An antibody Fv against an antibiotic biosynthesis monooxygenase

The target, an antibiotic biosynthesis monooxygenase from Actinomycetes: MARFVEGLYFDFDGDALSVVCHRRAGAADAVRELLARHAAASCAEPGCLQFDAHQGIGNPDEFALVERYESQAAFAEHRRTRHFRRNVETELVVLLTAHSWTVFGPAL

The starting Fv: VH: QVQLVQSGAEVKKPGASVKVSCKASGYTALMYSDVWVRQAPGQGLEWMGDLKSFPPETFYSENFKGRVTMTRDTSTSTVYMELSSLRSEDTAVYYCARLELGRKQKIHWGQGTLVTVSS VL: DIQMTQSPSSLSASVGDRVTITCQASQDVYDELSWYQQKPGKAPKLLIYYAGNLADGVPSRFSGSGSGQDYTLTISSLQPEDFATYYCLQSDEFPPTFGQGTKLEIK

The predicted pose of the binder on its target:
């Protein structure tokens, strides 16, 4: 099973983004394909400023997401989308052994 | 197997508040969503809101116009729904449910709590 | 909000009959459609999710079909325990919304 790290930022001032990574282990190929599809769908959302998924170089079972939204309301909308339900709540959750998330302010 | 046990029936006057509890016991999936649904006498089902667990966030029906608050106490495995400024039309059976996330839909229901609002 | 309209509102049938209940959404719900059974005084019970998937423990006489705006619940051979009220639920667009229900009664 792949481990997964998610970092979230709300860009209320129109500034800057930071990345949170934690090491994960598990089934990397299934997670990689799923995250590529999810990132593409998320980037199409009006309120999504950035959605990048990265696979670990030294540990290919580890993944990091960098997400930016224009507001907390935009993030709430992201969580109510069809692609969030299908990619995250239906598919991704059964591939994870652990996950974490952290909200950051703008870039220093 | 998860079991959800709700608090007992309540009788309230218009303008009061009610807080219904829903205690989970037994094994549950790592990720889940807790849902509240109500049913007025002789009527259909009405979605009230849900609490997502990853990341934590609540989503409410606009029909309650900010009168509803849903919370989770992880130390007691209990979810709460509080409805304020009660009206007679809020008389209903209130159900909690737990939706286990994953490819299969698994949902566990509480037994329901009758809330009666009368003068 | 997406309006869900069930047909018929009530239905009388005999044990052994084939029963069909339909649910029409005011817009495409992309198979984010579930069916519930509810008996008097009881919580709803999930029958079908994602338009056509049978929930665990539900008898194979229940089936779901449809796409887009039009969805169908079928009971292939009605049993005495199937007399209940049936609801569809769309979960595609916030807020999730139920159909008004279809009451299935003994003829």
């Amino acid at each position: 099973m792949a481990r997964f790290v998610e970092g979230l930022y709300f860009d209320f001032d129109g500034d800057a983004l930071s990345v949170v990574c934690h090491r994960r282990a598990g089934a990397a190929d299934a997670v990689r394909e799923l995250l590529a599809r999810h990132a593409a769908a998320s980037c199409a959302e009006p309120g999504c400023l950035q959605f990048d998924a990265h696979q670990g170089i030294g540990n290919p079972d580890e993944f990091a997401l960098v997400e930016r939204y224009e507001s907390q309301a935009a993030f709430a909308e992201h969580r109510r989308t069809r692609h969030f339900r299908r990619n995250v709540e239906t598919e991704l959750v059964v591939l994870l052994t652990a996950h974490s998330w952290t909200v950051f302010g703008p870039a220093l | 197997q998860v079991q959800l046990v709700q608090s007992g029936a309540e009788v309230k006057k218009p303008g009061a508040s009610v807080k219904v509890s829903c205690k989970a016991s037994g094994y549950t999936a790592l990720m889940y969503s807790d849902v509240w649904v109500r049913q007025a006498p002789g009527q259909g089902l009405e979605w009230m809101g849900d609490l997502k667990s990853f990341p934590p966030e609540t989503f409410y029906s606009e029909n309650f116009k900010g009168r509803v608050t849903m919370t989770r106490d992880t130390s007691t495995s209990t979810v709460y729904m509080e409805l304020s400024s009660l009206r007679s039309e809020d008389t209903a059976v209130y159900y909690c449910a737990r939706l286990e996330l994953g490819r299969k839909q698994k949902i566990h229901w509480g037994q329901g709590t009758l809330v009666t609002v009368s003068s | 909000d997406i309006q869900m309209t069930q047909s018929p509102s009530s239905l009388s049938a005999s044990v052994g009959d084939r029963v069909t209940i339909t649910c029409q959404a005011s817009q495409d719900v992309y198979d984010e459609l579930s069916w519930y059974q509810q008996k008097p005084g009881k919580a709803p019970k999930l029958l079908i999710y994602y338009a056509g998937n049978l929930a665990d423990g539900v008898p194979s006489r229940f089936s779901g079909s449809g796409s887009g705006q039009d969805y169908t619940l079928t009971i292939s051979s009605l049993q005495p325990e199937d007399f209940a009220t049936y609801y569809c639920l769309q979960s595609d667009e916030f807020p999730p919304t139920f159909g008004q229900g279809t009451k299935l009664e003994i003829k």

Heavy- and light-chain residues carry the prefixes H: and L: and are numbered sequentially along each chain; residues without a prefix belong to the target. All structures were modeled, and every statement about binding is a prediction drawn from those models rather than a measurement.

The site was largely helical, with an arginine-rich stretch (Arg79, Arg80, Arg82, Arg85, Arg86) followed by Glu89, Glu91, Val93 and Val94. A neighboring strand supplied His99 and Trp101. At the start, the light chain faced the arginines, CDR-H3 lay along the glutamates, CDR-H1 touched Val93 and His99, and CDR-H2 spanned Arg79 and Trp101. Each candidate was made from, and compared with, the best design so far, called the parent.

(1) The first candidate changed H:Ser53 to Asp in CDR-H2 and H:Leu101 to Lys in CDR-H3, and it outperformed the starting design in silico. Leucine had only rested against Glu89, whereas lysine kept that packing and added a salt bridge. H:53 made no lasting contact in either form. Elsewhere, H:Leu30 gained packing on Val93 and a main-chain hydrogen bond to His99. The new charge pair was a plausible contributor, although the changes were not separated. Both were carried forward.

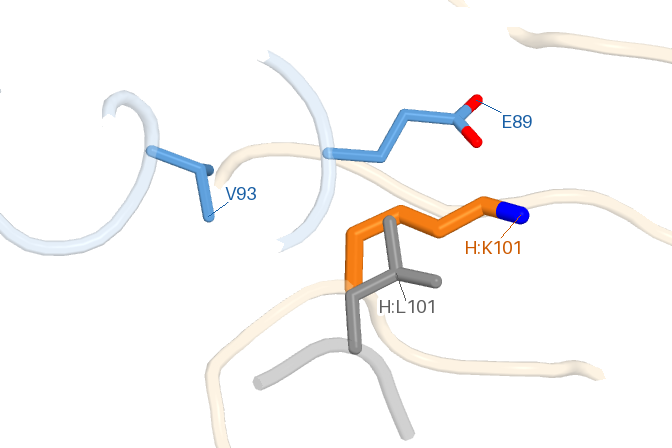
H:Leu101 to Lys beside Glu89 and Val93, with the old side chain gray, the new one orange and target residues blue. Each close-up shows one of several predicted models, with close polar atoms joined by dashes; the text follows the consensus of the predictions, so the two can differ.

(2) H:Leu30 to Phe in CDR-H1, with L:Asp92 to His in CDR-L3, was strongly disfavored by the calculation. No reliable binding arrangement emerged. In the parent, the leucine had lain against Val93 and the stretch from Leu96 to His99, while the aspartate formed salt bridges with Arg82 and Arg85. Histidine cannot supply that negative charge, which suggested a cause without excluding the larger ring at H:30.

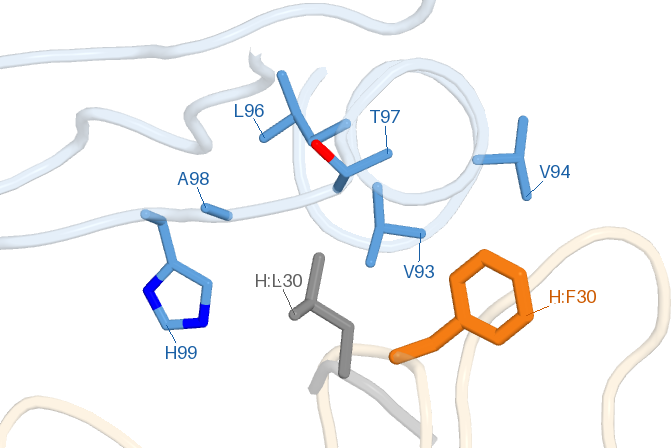
H:Leu30 to Phe, laid onto the parent's pose, near Val93, Leu96 and His99.

(3) With H:Gly102 to Glu in CDR-H3 and L:Asp92 to Thr, predicted affinity was much lower. Again the model could not place the Fv with confidence. The glycine had made a hydrogen bond with Glu89, main chain to main chain, so a glutamate there would bring like charges close together. Threonine meanwhile removed the charge that paired with Arg82 and Arg85. Either could have been responsible.

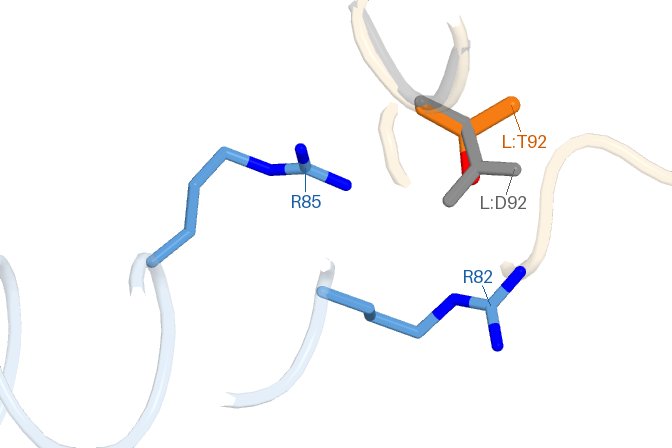
L:Asp92 to Thr, laid onto the parent's pose, with Arg82 and Arg85.

(4) The next candidate combined H:Gly102 to Arg with L:Tyr50 to Arg in CDR-L2 and underperformed badly in silico. Its placement on the target was uncertain. The tyrosine had packed against Arg86 and hydrogen-bonded to it, and arginine would put a positive charge in that already positive region. Since neither charge had helped at H:102, the difficulty there may have been room or backbone shape.

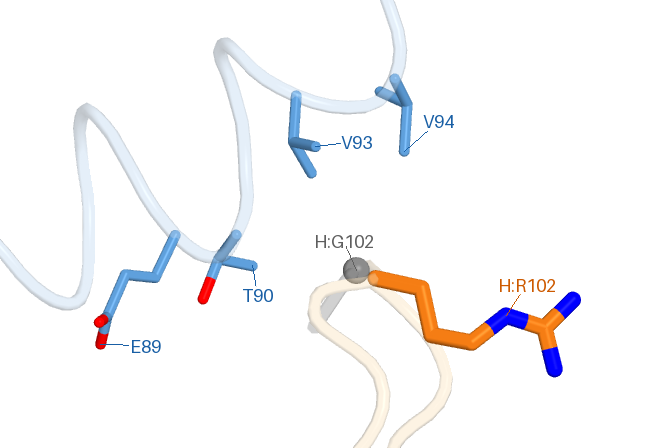
H:Gly102 to Arg among Glu89, Thr90, Val93 and Val94.

(5) Changing H:Glu57 to Leu in CDR-H2 and L:Phe94 to Tyr in CDR-L3 gave a higher predicted affinity. The glutamate had touched Ala76 and formed a salt bridge with Arg79. Leucine gave up the bridge but packed more broadly, on Val5, Phe75, Ala76 and Arg79. Nearby, H:Pro55 reached Leu17, and the backbones of H:Pro56 and H:Thr58 bonded to those of Leu8 and Glu6. Either ring at L:94 lay against Arg80. The contacts suggested that covering a nonpolar patch was worth more than the charge pair, though the tyrosine may have contributed. This candidate became the parent.

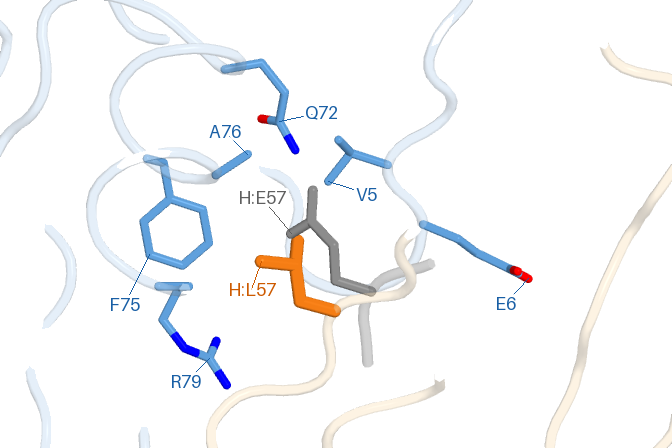
H:Glu57 to Leu with Val5, Phe75, Ala76 and Arg79.

(6) The calculation strongly disfavored H:Met31 to Phe in CDR-H1 together with H:Gly102 to Thr. Methionine had fitted against Val88, Glu89 and Val93; the stiffer phenylalanine kept only Val93 of these and met His99. Threonine lost the main-chain bond to Glu89 and merely grazed Val94. H:Leu30 also lost its packing on Val93 and Leu96 and its bond to His99, as if the added bulk had unsettled both loops.

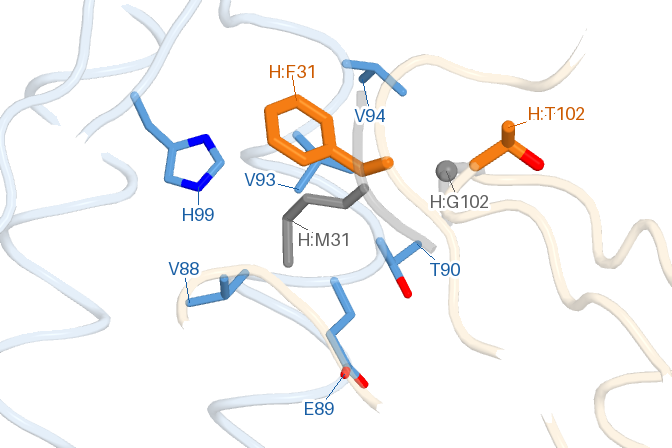
H:Met31 to Phe and H:Gly102 to Thr near Val88, Glu89, Val93 and His99.

(7) H:Lys101 to Ser and H:Lys104 to Glu, both in CDR-H3, left predicted affinity about the same. Serine still touched Glu89 but made no salt bridge, and H:104 had no lasting contact before or after. The bridge therefore seemed dispensable in this setting, which tempered the reading of the first candidate. The parent was retained.

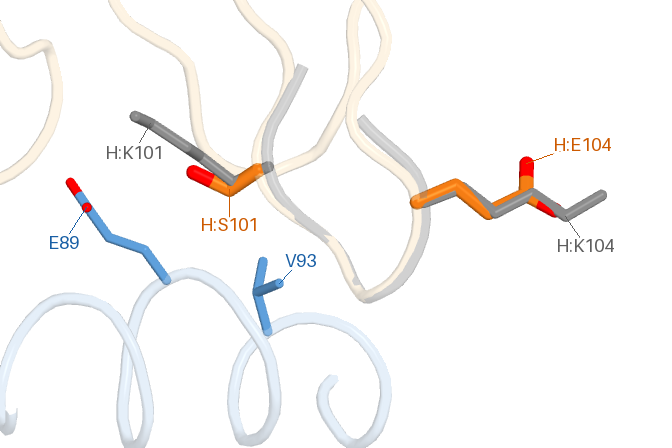
H:Lys101 to Ser and H:Lys104 to Glu, shown with Glu89 and Val93.

(8) A candidate carrying H:Leu57 to Gly and, in CDR-L1, L:Tyr30 to Trp underperformed in silico. Glycine left the patch of Val5, Phe75 and Ala76 and only brushed Arg79. The loop rearranged its contacts, with H:Pro55 trading Leu17 for Phe75 and H:Pro56 bonding to Arg79 instead of Leu8. Tryptophan preserved the tyrosine's packing on Arg82 and main-chain bond to Arg86, so the missing leucine was the likelier cause.

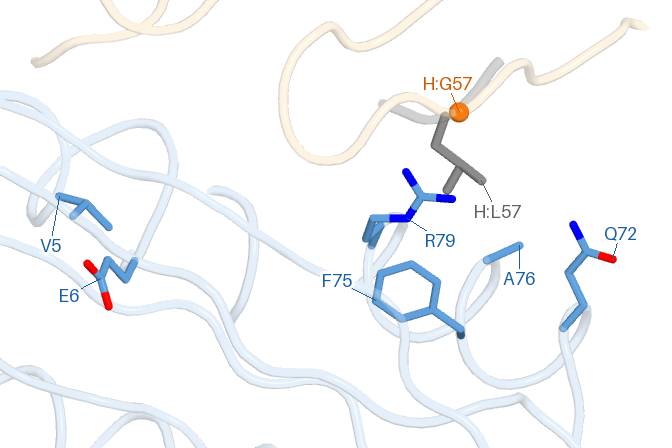
H:Leu57 to Gly with Val5, Phe75, Ala76 and Arg79.

(9) When H:Phe59 to Tyr in CDR-H2 accompanied L:Tyr30 to Trp, the calculation showed no clear preference. The new tyrosine kept Ala76 and Arg80, exchanged Arg79 for Val5, and hydrogen-bonded to the backbone of Ala76. Such a bond may do little more than replace one made with water. Tryptophan again kept the contacts at L:30, and its tolerance here supported blaming the glycine in candidate 8.

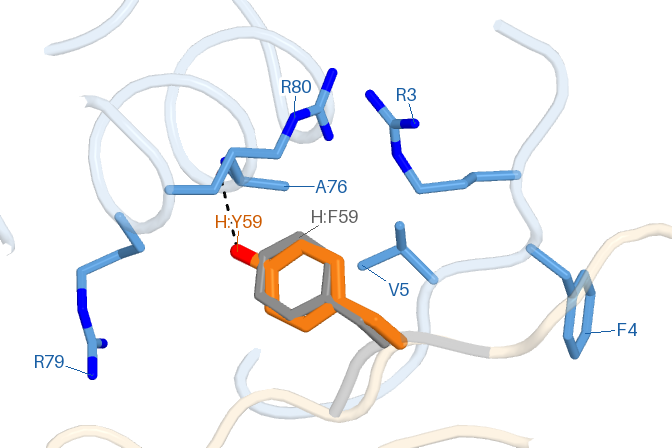
H:Phe59 to Tyr near Val5, Ala76, Arg79 and Arg80.

(10) H:Thr58 to Lys in CDR-H2, paired with L:Tyr30 to Phe, performed on a par with the parent in silico. Lysine kept the packing and main-chain bond with Glu6 but formed no salt bridge. Phenylalanine retained the contacts with Arg82 and Arg86, so the tyrosine hydroxyl appeared unnecessary. Added contacts from H:Glu62 and L:Tyr94 to the target's N-terminus brought no evident benefit.

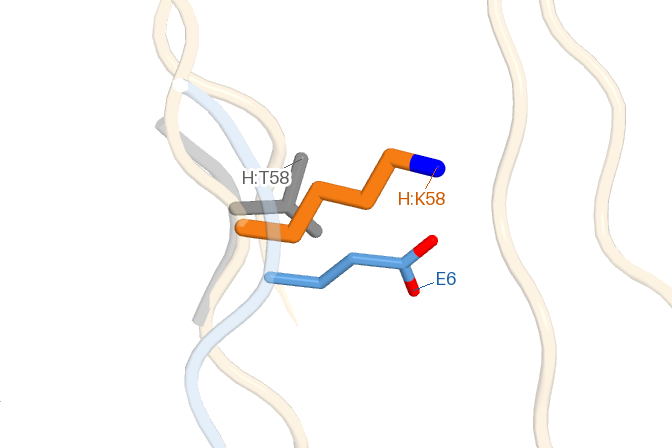
H:Thr58 to Lys beside Glu6.

(11) Predicted affinity was essentially unchanged by H:Leu30 to Phe with H:Leu57 to Ile. Phenylalanine covered the same surface from Val93 to His99, though without the main-chain bond, and H:Met31 lost Val88. Isoleucine held Phe75, Ala76 and Arg79 but not Val5. Because the ring at H:30 was accommodated here, suspicion for candidate 2 fell more heavily on the loss of L:Asp92.

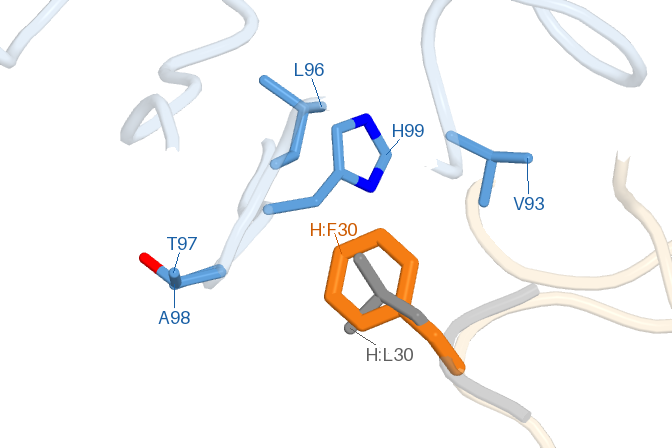
H:Leu30 to Phe against Val93 and Leu96 through His99.

(12) The pairing of H:Phe59 to Gln and L:Asp92 to Trp was heavily disfavored by the calculation. The model found no convincing way to seat it. Glutamine removed a ring that had rested on Ala76, Arg79 and Arg80, and tryptophan put neutral bulk where a carboxylate had engaged Arg82 and Arg85. Histidine, threonine and tryptophan at L:92 had now all accompanied this outcome, pointing to the charge they lacked, though each came with another change.

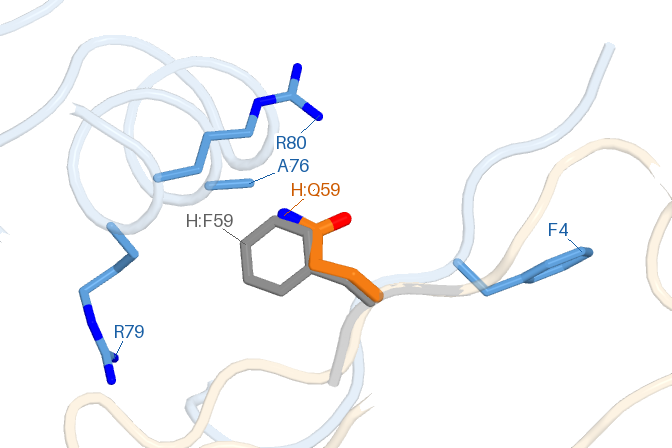
H:Phe59 to Gln, laid onto the parent's pose, near Ala76, Arg79 and Arg80.

(13) With H:Lys101 to Glu and H:Gly102 to Tyr, predicted affinity was lower. Glutamate lost contact with Glu89, as expected of like charges. Tyrosine packed on Glu89 but forfeited the glycine's main-chain bond, and H:Leu30 slipped off Val93. That packing might explain why the setback was milder than with earlier replacements of the glycine, but the partner changes also differed.

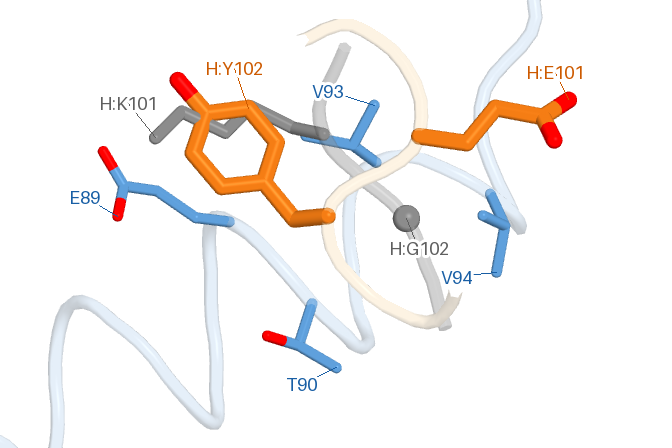
H:Gly102 to Tyr and H:Lys101 to Glu near Glu89, Thr90, Val93 and Val94.

(14) H:Leu30 to Phe, this time with H:Arg103 to Tyr in CDR-H3, underperformed the parent in silico. The phenylalanine behaved as in candidate 11, keeping its packing while the bond to His99 and the contact of H:Met31 with Val88 disappeared. Tyrosine still lay on Val94 but could not reproduce the arginine's salt bridge with Glu91. That missing charge pair was the more probable cause.

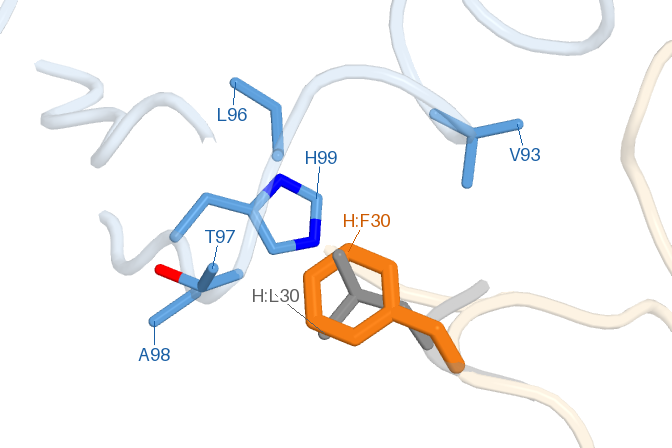
H:Leu30 to Phe with Val93, Leu96, Thr97, Ala98 and His99.

(15) The calculation favored H:Lys52 to Ser in CDR-H2 combined with L:Glu93 to Ser in CDR-L3. The lysine had formed a salt bridge with Glu89; serine instead hydrogen-bonded to Arg79. L:93 had no persistent contact in either form, and H:Thr58 lost its main-chain bond to Glu6. A small neutral residue may have suited the neighborhood of Arg79 better than another positive charge, particularly with H:Lys101 still paired to Glu89. Neither change was tested alone, and both passed into the new parent.

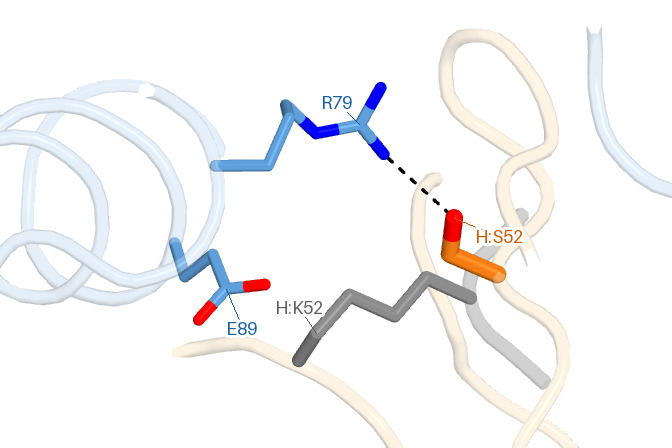
H:Lys52 to Ser with Arg79 and Glu89.

(16) Predicted affinity was far lower for H:Pro55 to Arg in CDR-H2 with L:Tyr30 to Gln. The Fv shifted on the target. Proline had nestled against Leu8, Leu17 and Trp101, with a main-chain bond to Arg79, and arginine kept only Trp101. H:Phe54 lost its own bond to Arg79, and H:Pro56 lost Leu8 and Trp101. Glutamine preserved the contacts at L:30, so the damage probably came from putting a long, charged residue in place of a rigid, nonpolar one.

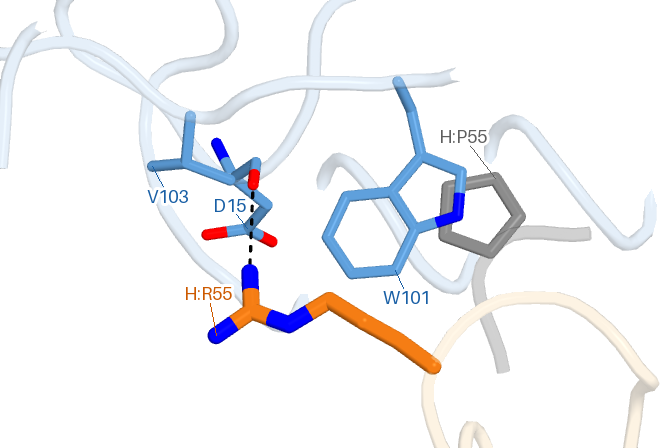
H:Pro55 to Arg with Asp15, Trp101 and Val103, the parent laid onto the new pose.

(17) H:Leu57 to Met and H:Thr58 to Val were neither favored nor disfavored by the calculation. Methionine covered Phe75, Ala76 and Arg79 as leucine had. Valine packed on Glu6, whereas threonine in this parent had only skimmed Gly7. Along with the isoleucine and glycine variants, this suggested that H:57 needed nonpolar bulk more than a particular shape. The parent was kept.

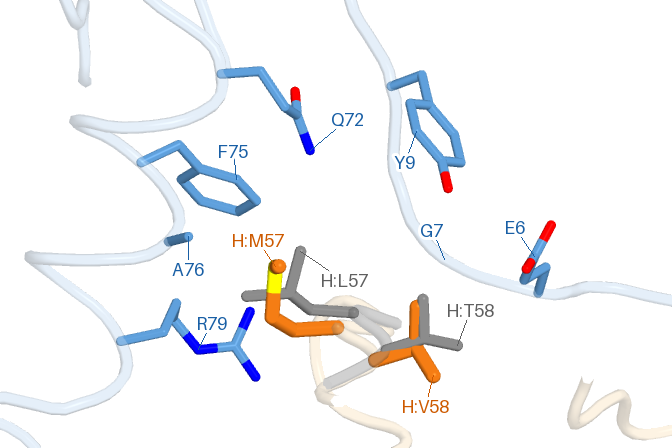
H:Leu57 to Met and H:Thr58 to Val near Glu6, Gly7, Phe75, Ala76 and Arg79.

(18) A candidate with H:Pro56 to Glu in CDR-H2 and H:Gly102 to Ala underperformed by a wide margin in silico. The binding arrangement moved. Proline had packed on Val5 and Trp101 and bonded to the backbone of Leu8, but glutamate held no lasting contact. H:Pro55 lost Leu17, and the bonds from H:Ser52 to Arg79 and H:Leu30 to His99 vanished. Alanine retained the main-chain bond to Glu89, which made the proline the likelier source of the loss.

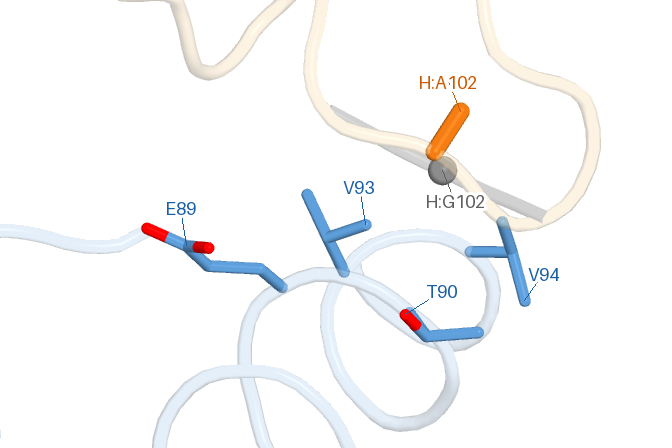
H:Gly102 to Ala among Glu89, Thr90, Val93 and Val94.

Candidate 15 was the best design overall, with a confidently modeled interface and a predicted affinity far higher than at the start. It carried H:Lys52 to Ser, H:Ser53 to Asp, H:Glu57 to Leu, H:Leu101 to Lys, L:Glu93 to Ser and L:Phe94 to Tyr.

Its sequence: VH: QVQLVQSGAEVKKPGASVKVSCKASGYTALMYSDVWVRQAPGQGLEWMGDLSDFPPLTFYSENFKGRVTMTRDTSTSTVYMELSSLRSEDTAVYYCARLEKGRKQKIHWGQGTLVTVSS VL: DIQMTQSPSSLSASVGDRVTITCQASQDVYDELSWYQQKPGKAPKLLIYYAGNLADGVPSRFSGSGSGQDYTLTISSLQPEDFATYYCLQSDSYPPTFGQGTKLEIK

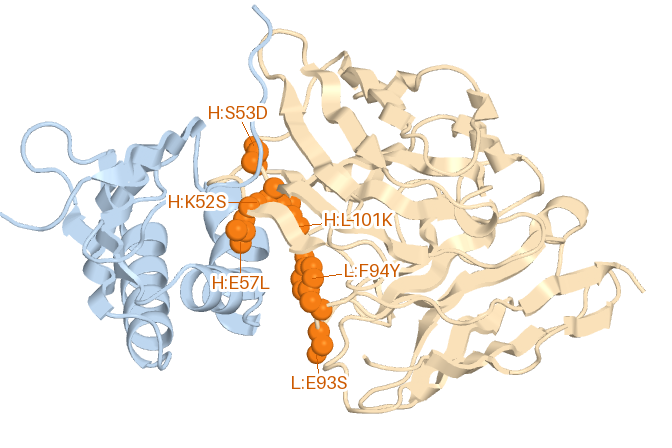
The whole final complex, with the target pale blue, the binder pale orange and side chains that differ from the start as orange spheres.

The predictions favored a binder that met the target's charges selectively and covered its nonpolar patches. On the arginine-rich side, they favored a carboxylate at L:92 for Arg82 and Arg85, alongside the never-varied L:Glu32, which paired with Arg85 and Arg86. On the acidic side, they favored arginine at H:103 for Glu91, glycine at H:102 against the backbone of Glu89, and lysine or serine at H:101. In CDR-H2, the preferred pattern was a small polar residue at H:52 for Arg79, prolines at H:55 and H:56 against Leu8 and Trp101, leucine, isoleucine or methionine at H:57 over Phe75 and Ala76, and an aromatic ring at H:59. Leucine or phenylalanine at H:30 and methionine at H:31 covered Val93, while H:58 and L:30 tolerated some variety.

The calculation disfavored candidates that neutralized L:92 or H:103, charged the proline positions, stripped H:57 of its side chain, added a side chain at H:102, or set like charges together at H:101 or L:50. Since changes always came in pairs, these assignments remained inferences. A salt bridge alone was a poor guide, for candidates that gave one up at H:52 or H:57 had higher predicted affinity.